# Reshaping a nanobody against a LysR family regulator

The nanobody covered a surface of helices and neighbouring loops on a LysR family transcriptional regulator from Gammaproteobacteria. This surface mixed charged side chains with hydrophobic patches and exposed backbone.

Target sequence, possibly a single domain: MQHELSAISIFVTVVEAGSFVKAAEQLHLTRSAISKNIARLEDQLGVALFKRTTRSLSMTDEGALFYEHSRRALSEISVHDKFHRTLILSGFCLLKIAKIS

Starting nanobody: QVQLVESGGGLVQAGGSLRLSCAASGSTSSILNIGWYRQAPGKQRELVAVIKRTGSIYYADSVEGRSTISSDNAKNTVYLQLSSLKPEDTAVYYCNANALSPSSGGEIEEYWGQGTQVTVSS

In silico complex, binder last:
């Protein structure tokens, strides 16, 4: 669970920073470390979260859905200063179900 | 489309304070982050501070403890309060934002303001 929350937090940070380069700076991580965490998250979910374009970072449909659920879950944790295990698992499970279907 | 307009730059004595404003207009609900970069003569543009859609804030080491970024969502305006200013803070300060593209979900675009000059005298 702690690993999943870290990878989810890294994913949300990449989206909201707008690029892997900006996220790396803000998180004090290498671009390689961020890419590894995103790849691991994508493997666990069974879907790609980002499209690769030449101009800008772009999310897949699955990425956009996972971002919105993850953003809300992380916001709930910040407001209450506690983990909301159910909210994070629900977002994670929804993407797993969508992949299987 | 997002438009960003900076204000509040000027000349200030070392040790002084200054508040920069960045007014955002257009598709502001699509903004993922908004913040400030600066570029001193002969130097690369560097991040100063950014506030993200989640409310997470990042400060560059060079201004940590001497700056505060805040937002007024009702006015679509982000503020950068700089204090204990040093001559090394002299630069053009640019507002910057990343936002989701209005044409399709998922694309993330970057926008820049025109910049505002901050000059810190000894």
């Amino acid at each position: 669970m702690q690993h999943e929350l870290s990878a989810i937090s890294i994913f949300v940070t990449v989206v909201e920073a707008g690029s892997f380069v900006k996220a790396a700076e803000q998180l004090h991580l290498t671009r390689s470390a961020i890419s590894k965490n995103i790849a691991r998250l994508e493997d666990q979910l069974g879907v790609a979260l980002f499209k690769r374009t030449t101009r800008s970072l772009s999310m897949t449909d699955e990425g956009a859905l996972f971002y919105e659920h993850s953003r809300r879950a992380l916001s709930e944790i910040s407001v209450h200063d506690k983990f909301h295990r159910t909210l994070i698992l629900s977002g994670f499970c929804l993407l797993k179900i969508a992949k299987i279907s | 489309q997002v438009q960003l307009v900076e204000s509040g730059g000027g000349l200030v004595q070392a040790g002084g304070s200054l508040r920069l404003s960045c007014a955002a207009s257009g598709s502001t609900s699509s903004i993922l982050n908004i913040g400030w970069y600066r570029q001193a003569p002969g130097k690369q543009r560097e991040l100063v501070a950014v506030i993200k859609r989640t409310g997470s804030i990042y400060y560059a080491d060079s201004v940590e403890g001497r700056s505060t970024i805040s937002s007024d969502n009702a006015k679509n305006t982000v503020y950068l309060q700089l204090s204990s200013l040093k001559p090394e803070d002299t630069a053009v300060y640019y507002c910057n934002a990343n936002a989701l593209s209005p044409s399709s979900g998922g694309e993330i675009e970057e926008y820049w303001g025109q910049g505002t000059q901050v000059t810190v005298s000894s």

All structures and outcomes here were computed, and no binding was measured. Numbering runs sequentially along each chain and follows no antibody scheme. Each mutant was built from, and compared with, the best design so far, called the template.

At the start, the binder's CDR1 and CDR2 loops gathered around target Glu16 and reached Gln26 and Arg71. CDR3 ran along target Leu57 and Met59 and also met Lys22.

## Ile108Tyr

Ile108Tyr in CDR3 came out far behind in the prediction. The isoleucine had rested on target Val15 and Leu57, with a backbone hydrogen bond to Leu57. The mutant could not be placed reliably, perhaps because a large, polar-tipped ring fitted this hydrophobic spot poorly.

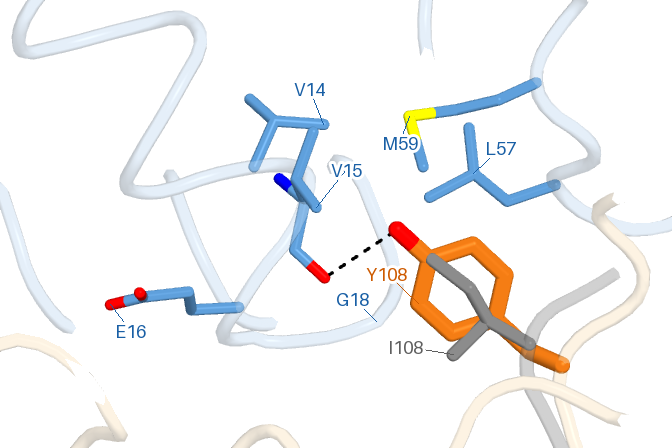
Ile108Tyr near target Val15, Leu57 and Met59, with the old side chain gray, the new one orange and target residues blue. In every panel, a dashed line is a polar contact in that particular model; the text goes by what most predictions agree on, which may be fewer bonds.

## Asn96Arg and Leu100Phe

Together, Asn96Arg and Leu100Phe in CDR3 ranked far worse. Asn96 had hydrogen-bonded to target Lys22, while Leu100 only grazed Met59. No dependable binding geometry emerged. Arginine might have repelled the lysine, but this pair could not separate the two effects.

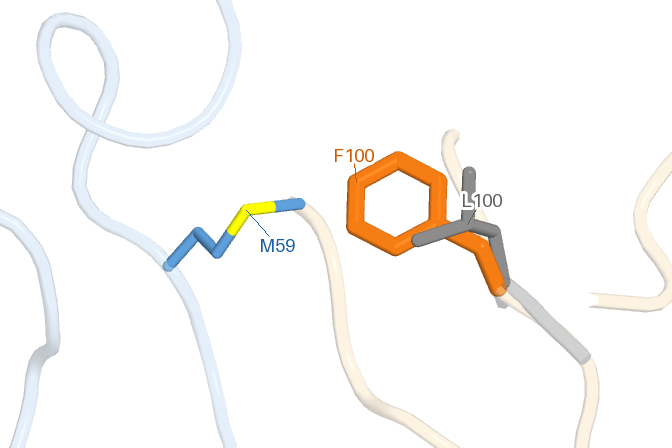
Leu100Phe beside target Met59, laid onto the template's pose.

## Ile108Phe

Ile108Phe also fell far behind. The ring kept target Val15 and Leu57 and reached Gly18, Ser58 and Met59, and binder Leu100 settled against Met59. However, the backbone bond to Leu57 disappeared, as did hydrogen bonds from binder Asn33, Arg53 and Asn96. Ring bulk, common to both aromatic mutants, probably disturbed the fit despite the extra contacts.

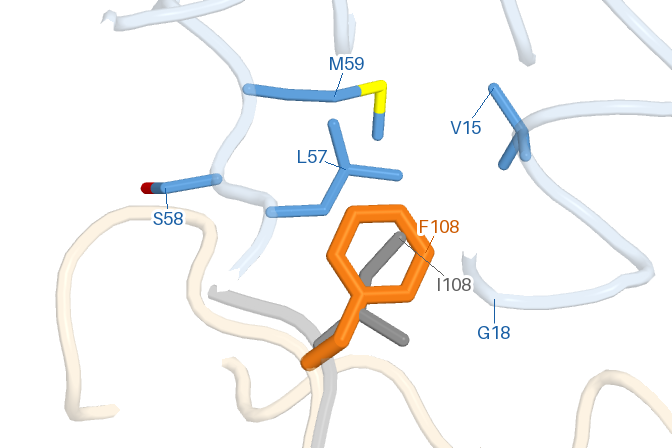
Ile108Phe with target Val15, Gly18, Leu57, Ser58 and Met59.

## Tyr58Trp, Asn96Asp and Ile108Leu

Combining Tyr58Trp, Asn96Asp and Ile108Leu gave a much worse ranking. The mutations altered CDR2 packing on target Gln26 and the CDR3 contacts with Lys22, Val15 and Leu57. Aspartate might seem a good partner for lysine, but the complex was too uncertain to judge any one change.

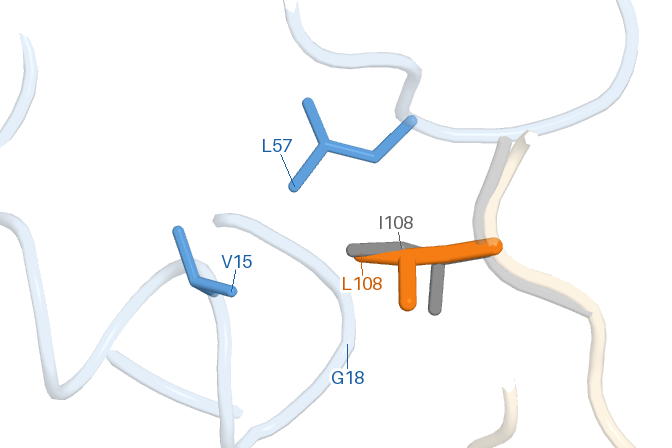
Ile108Leu near target Val15, Gly18 and Leu57, overlaid on the template's pose.

## Asn33Asp, Asn96Val and Glu110Thr

The mutant carrying Asn33Asp, Asn96Val and Glu110Thr landed far behind. Asn33 in CDR1 had bonded to the backbone of target Glu16 and Ala17, while Asn96 and Glu110 held Lys22 by a hydrogen bond and a salt bridge. No convincing arrangement was found. Replacing both lysine partners and placing an acid beside Glu16 could each have contributed.

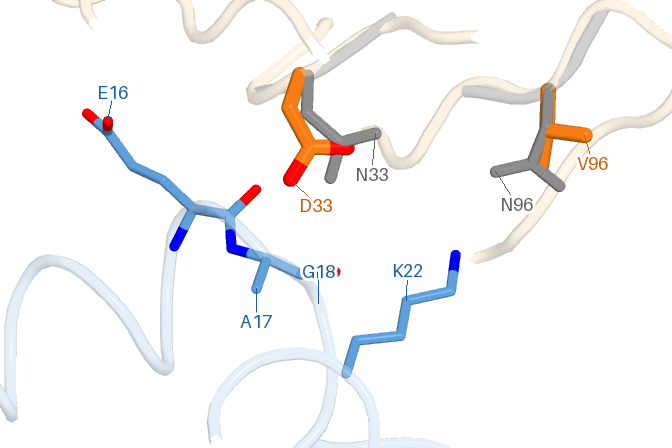
Asn33Asp and Asn96Val near target Glu16, Ala17 and Lys22, laid onto the template's pose.

## Asn33Ser

Asn33Ser came out ahead in the prediction and became the template. Serine kept the hydrogen bond to the backbone of target Glu16 but gave up the packing there and the bond to Ala17, which binder Asn98 took over. Bonds from binder Arg53 to Tyr67 and from Asn96 to Lys22 were lost. A small, neutral side chain may have sat more comfortably, although the contacts alone did not explain the gain.

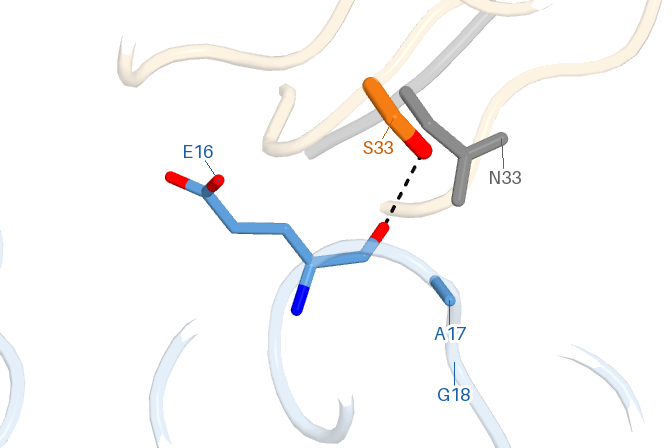
Asn33Ser beside target Glu16, Ala17 and Gly18.

## Tyr58Asp and Asn98Ser

Tyr58Asp with Asn98Ser ranked much worse. Aspartate still touched target Gln26, and serine kept the bond to the Ala17 backbone but lost the packing on Gly18. Binder Val50 gained contact with Gln26, and Asn96 regained Lys22. Either smaller side chain may have covered the surface less well.

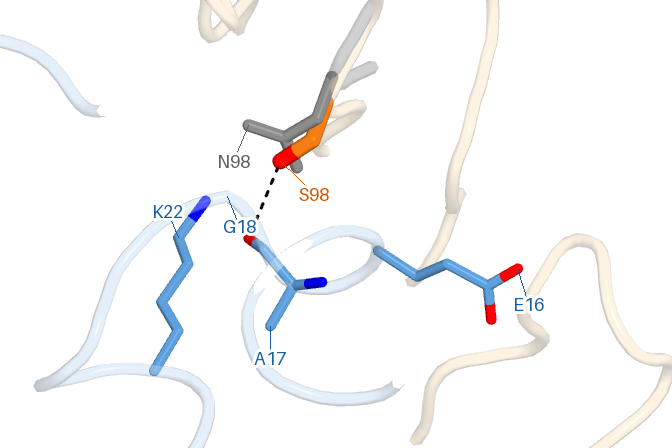
Asn98Ser with target Glu16, Ala17, Gly18 and Lys22.

## Arg53Gln

Arg53Gln in CDR2 came out behind. Arginine had formed a salt bridge with target Glu68 and lain against Arg71, despite their like charges. Glutamine only brushed Glu16, Tyr67 and Arg71, so the lost contacts apparently outweighed any relief from repulsion.

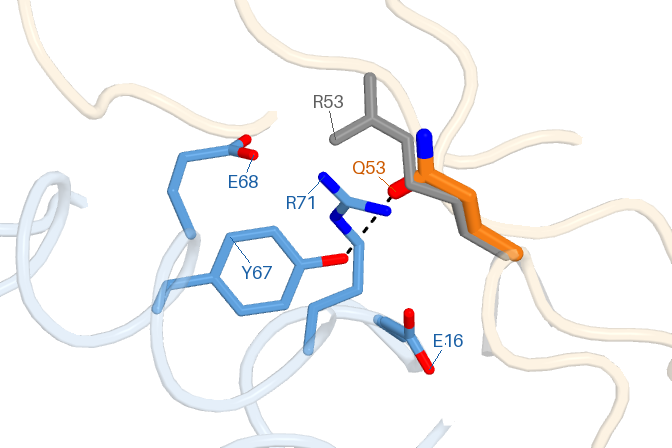
Arg53Gln among target Glu16, Tyr67, Glu68 and Arg71.

## Leu100Phe

Alone, Leu100Phe ranked about level with the template and was not kept. Phenylalanine turned a glancing contact with target Met59 into real packing, without predicted benefit. Its tolerance here cast suspicion on Asn96Arg in the earlier pair, though the template had since changed.

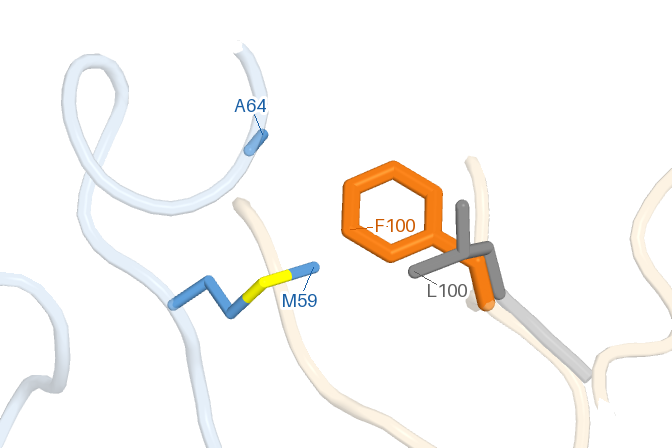
Leu100Phe near target Met59 and Ala64.

## Arg53Glu

Reversing a charge with Arg53Glu ranked worse. Glutamate lay against target Arg71 without forming a salt bridge, and the bridge to Glu68 was gone. As with glutamine, the result suggested that arginine's reach and positive charge suited a site flanked by Glu16 and Glu68.

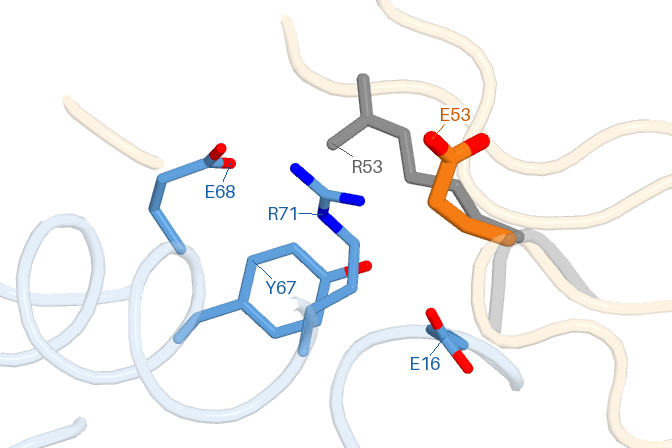
Arg53Glu among target Glu16, Tyr67, Glu68 and Arg71.

## Tyr58His

Tyr58His finished behind the template. Both rings packed on target Gln26, so the contacts offered no clear explanation. Tyrosine's particular size and shape may have fitted best.

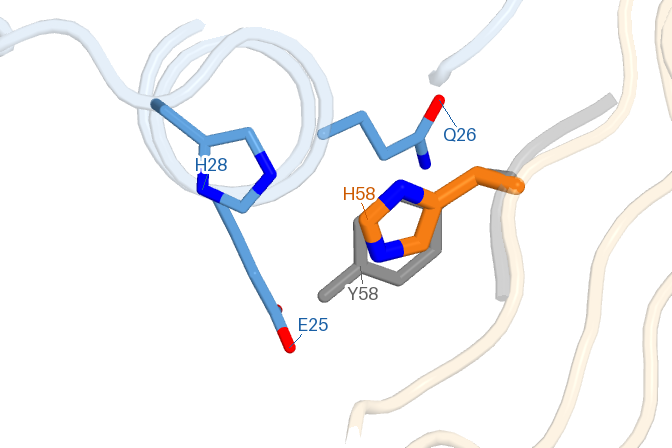
Tyr58His beside target Glu25, Gln26 and His28.

## Ser33Tyr and Gly105Leu

The prediction put Ser33Tyr with Gly105Leu far behind. Ser33 had bonded to the backbone of target Glu16, and the backbone of Gly105 in CDR3 to Lys51. The mutant had no reliable placement, and added bulk at either position could have been responsible.

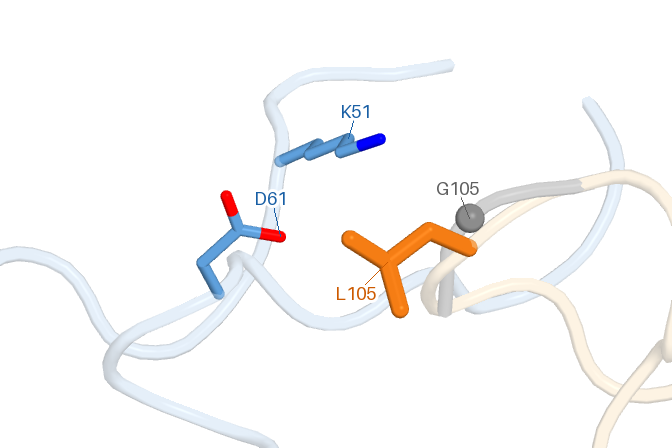
Gly105Leu near target Lys51 and Asp61, overlaid on the template's pose.

## Leu32Thr, Val50Thr and Glu110Asp

Leu32Thr, Val50Thr and Glu110Asp together ranked far worse. In CDR1, Leu32 had packed on target Val15, Glu16 and Tyr67, whereas threonine met only Glu16, adding a bond to its backbone. Position 50 still skimmed Gln26, and aspartate preserved the Lys22 salt bridge. Binder Arg53 and Leu100 gained contacts with Tyr67. Lost hydrophobic packing at position 32 was a plausible cause, but was not isolated.

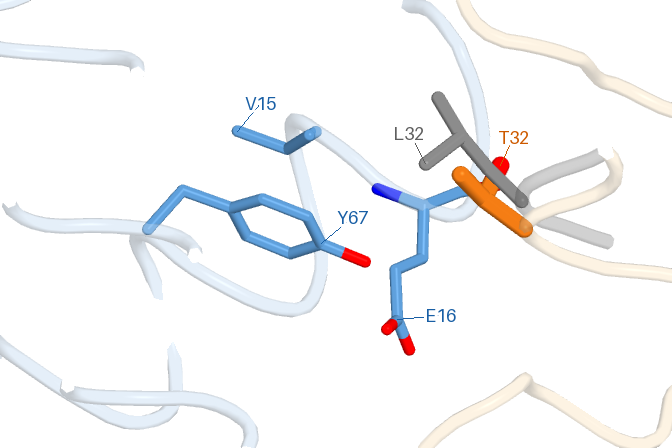
Leu32Thr with target Val15, Glu16 and Tyr67.

## Gly105Pro and Gly106His

Gly105Pro with Gly106His ranked better, and both passed into the template. Proline gave up the backbone bond to target Lys51. Histidine kept the backbone pairing with Met59, packed on Met59, Asp61 and Ala64, and hydrogen-bonded to Asp61. Histidine may have filled unused space while proline stiffened the loop, but neither was tested alone.

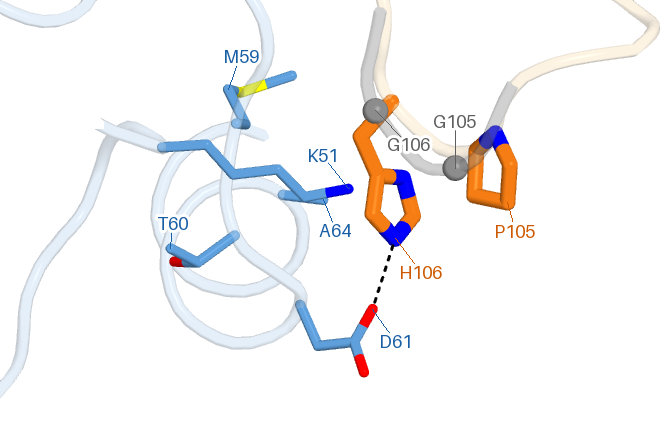
Gly105Pro and Gly106His with target Lys51, Met59, Asp61 and Ala64.

## Ser33Tyr and Lys52Arg

Ser33Tyr paired with Lys52Arg came out far behind. Tyrosine traded the bond to the target Glu16 backbone for packing on Glu16 and Ala17 and a bond to Gln26. Arginine in CDR2 reproduced lysine's contacts with Glu16 and Gln26. Binder Leu32 lost Val15, while Asn98 lost its bond to Lys22 and gained one to the Glu16 backbone. Both Tyr33 mutants had fared badly, hinting at crowding.

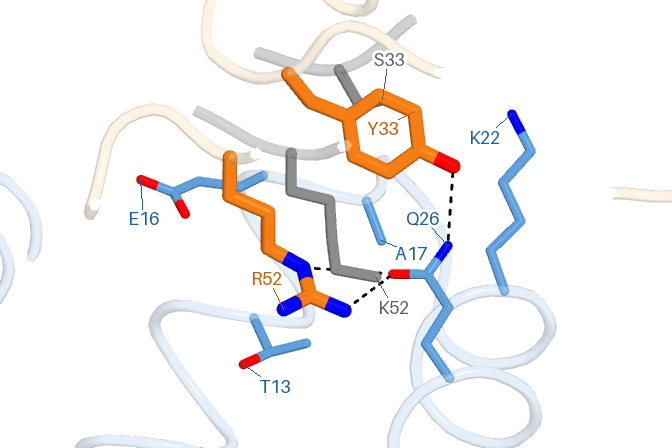
Ser33Tyr and Lys52Arg near target Thr13, Glu16, Ala17 and Gln26.

## Lys52Ile and Asn98Gly

A far worse ranking followed Lys52Ile with Asn98Gly. Lys52 had packed on target Glu16 and bonded to Gln26, while Asn98 had bonded to Ala17 and Lys22 and rested on Gly18. Neither replacement offered side-chain hydrogen bonds, which may explain why no stable arrangement was predicted.

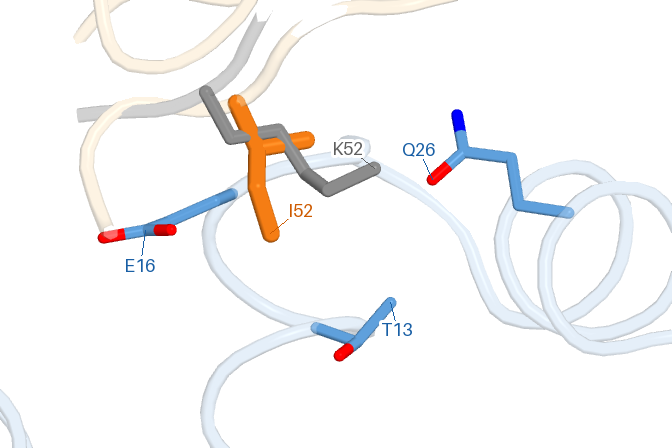
Lys52Ile near target Thr13, Glu16 and Gln26, laid onto the template's pose.

## Lys52Arg, Thr54Ser and Ser104Arg

Lys52Arg, Thr54Ser and Ser104Arg came out ahead together, and all were kept. Arg52 retained target Glu16 and Gln26 and extended its packing to Thr13. Ser54 in CDR2 kept both hydrogen bonds to Glu16 but shed threonine's packing on Glu16 and Arg71. Position 104 in CDR3 made no lasting contact before or after. Credit could not be divided, but Arg52 was evidently tolerated, pointing again to Tyr33 in the earlier pair.

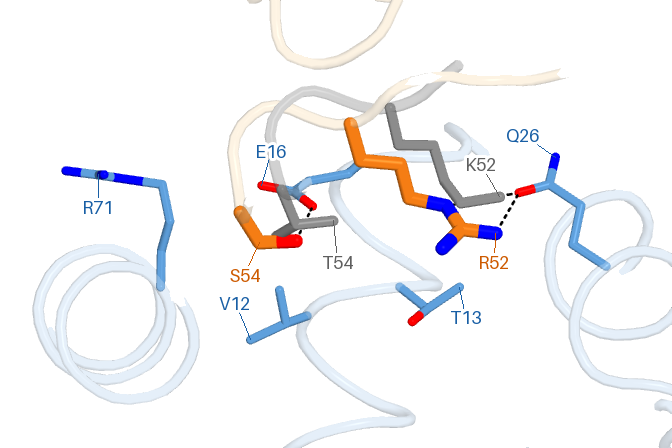
Lys52Arg and Thr54Ser with target Thr13, Glu16, Gln26 and Arg71.

## What the predictions favored

The best design carried Asn33Ser, Lys52Arg, Thr54Ser, Ser104Arg, Gly105Pro and Gly106His. It ranked far better than the start, with a confidently predicted interface.

Final nanobody: QVQLVESGGGLVQAGGSLRLSCAASGSTSSILSIGWYRQAPGKQRELVAVIRRSGSIYYADSVEGRSTISSDNAKNTVYLQLSSLKPEDTAVYYCNANALSPSRPHEIEEYWGQGTQVTVSS

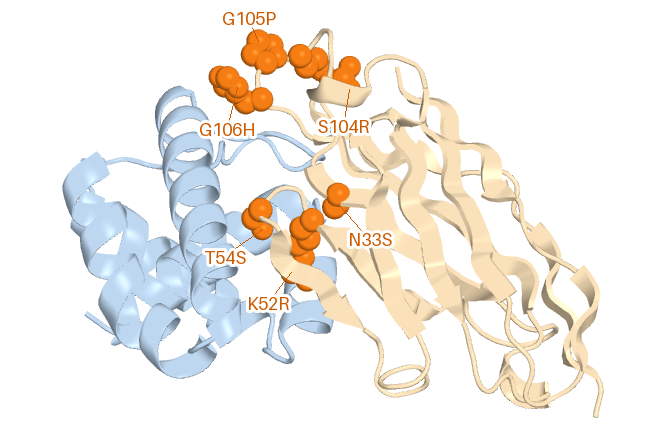
The final complex, with the target pale blue, the binder pale orange and the side chains that differ from the start as orange spheres.

Around target Glu16, the predictions favored small hydrogen-bonding residues at binder positions 33 and 54, hydrophobic Leu32, and a long, basic side chain at 52 that also reached Gln26. Tyr58 ranked better than histidine against Gln26. Arg53 outranked glutamine and glutamate, although its Glu68 salt bridge was absent from the final model.

In CDR3, the favored design paired the backbones of His106 and Ile108 with target Met59 and Leu57. Ile108 covered Val15, His106 bonded to Asp61 with Pro105 beside it, and Asn98 and acidic Glu110 held Lys22.

The clearest things to avoid were aromatic rings at 108 and replacement of Arg53 by a shorter neutral or acidic residue. Evidence from combined mutations also argued against tyrosine at 33 and against removing the polar partners of target Lys22 and Gln26. Added packing was no advantage in the prediction when it came at the cost of backbone hydrogen bonds.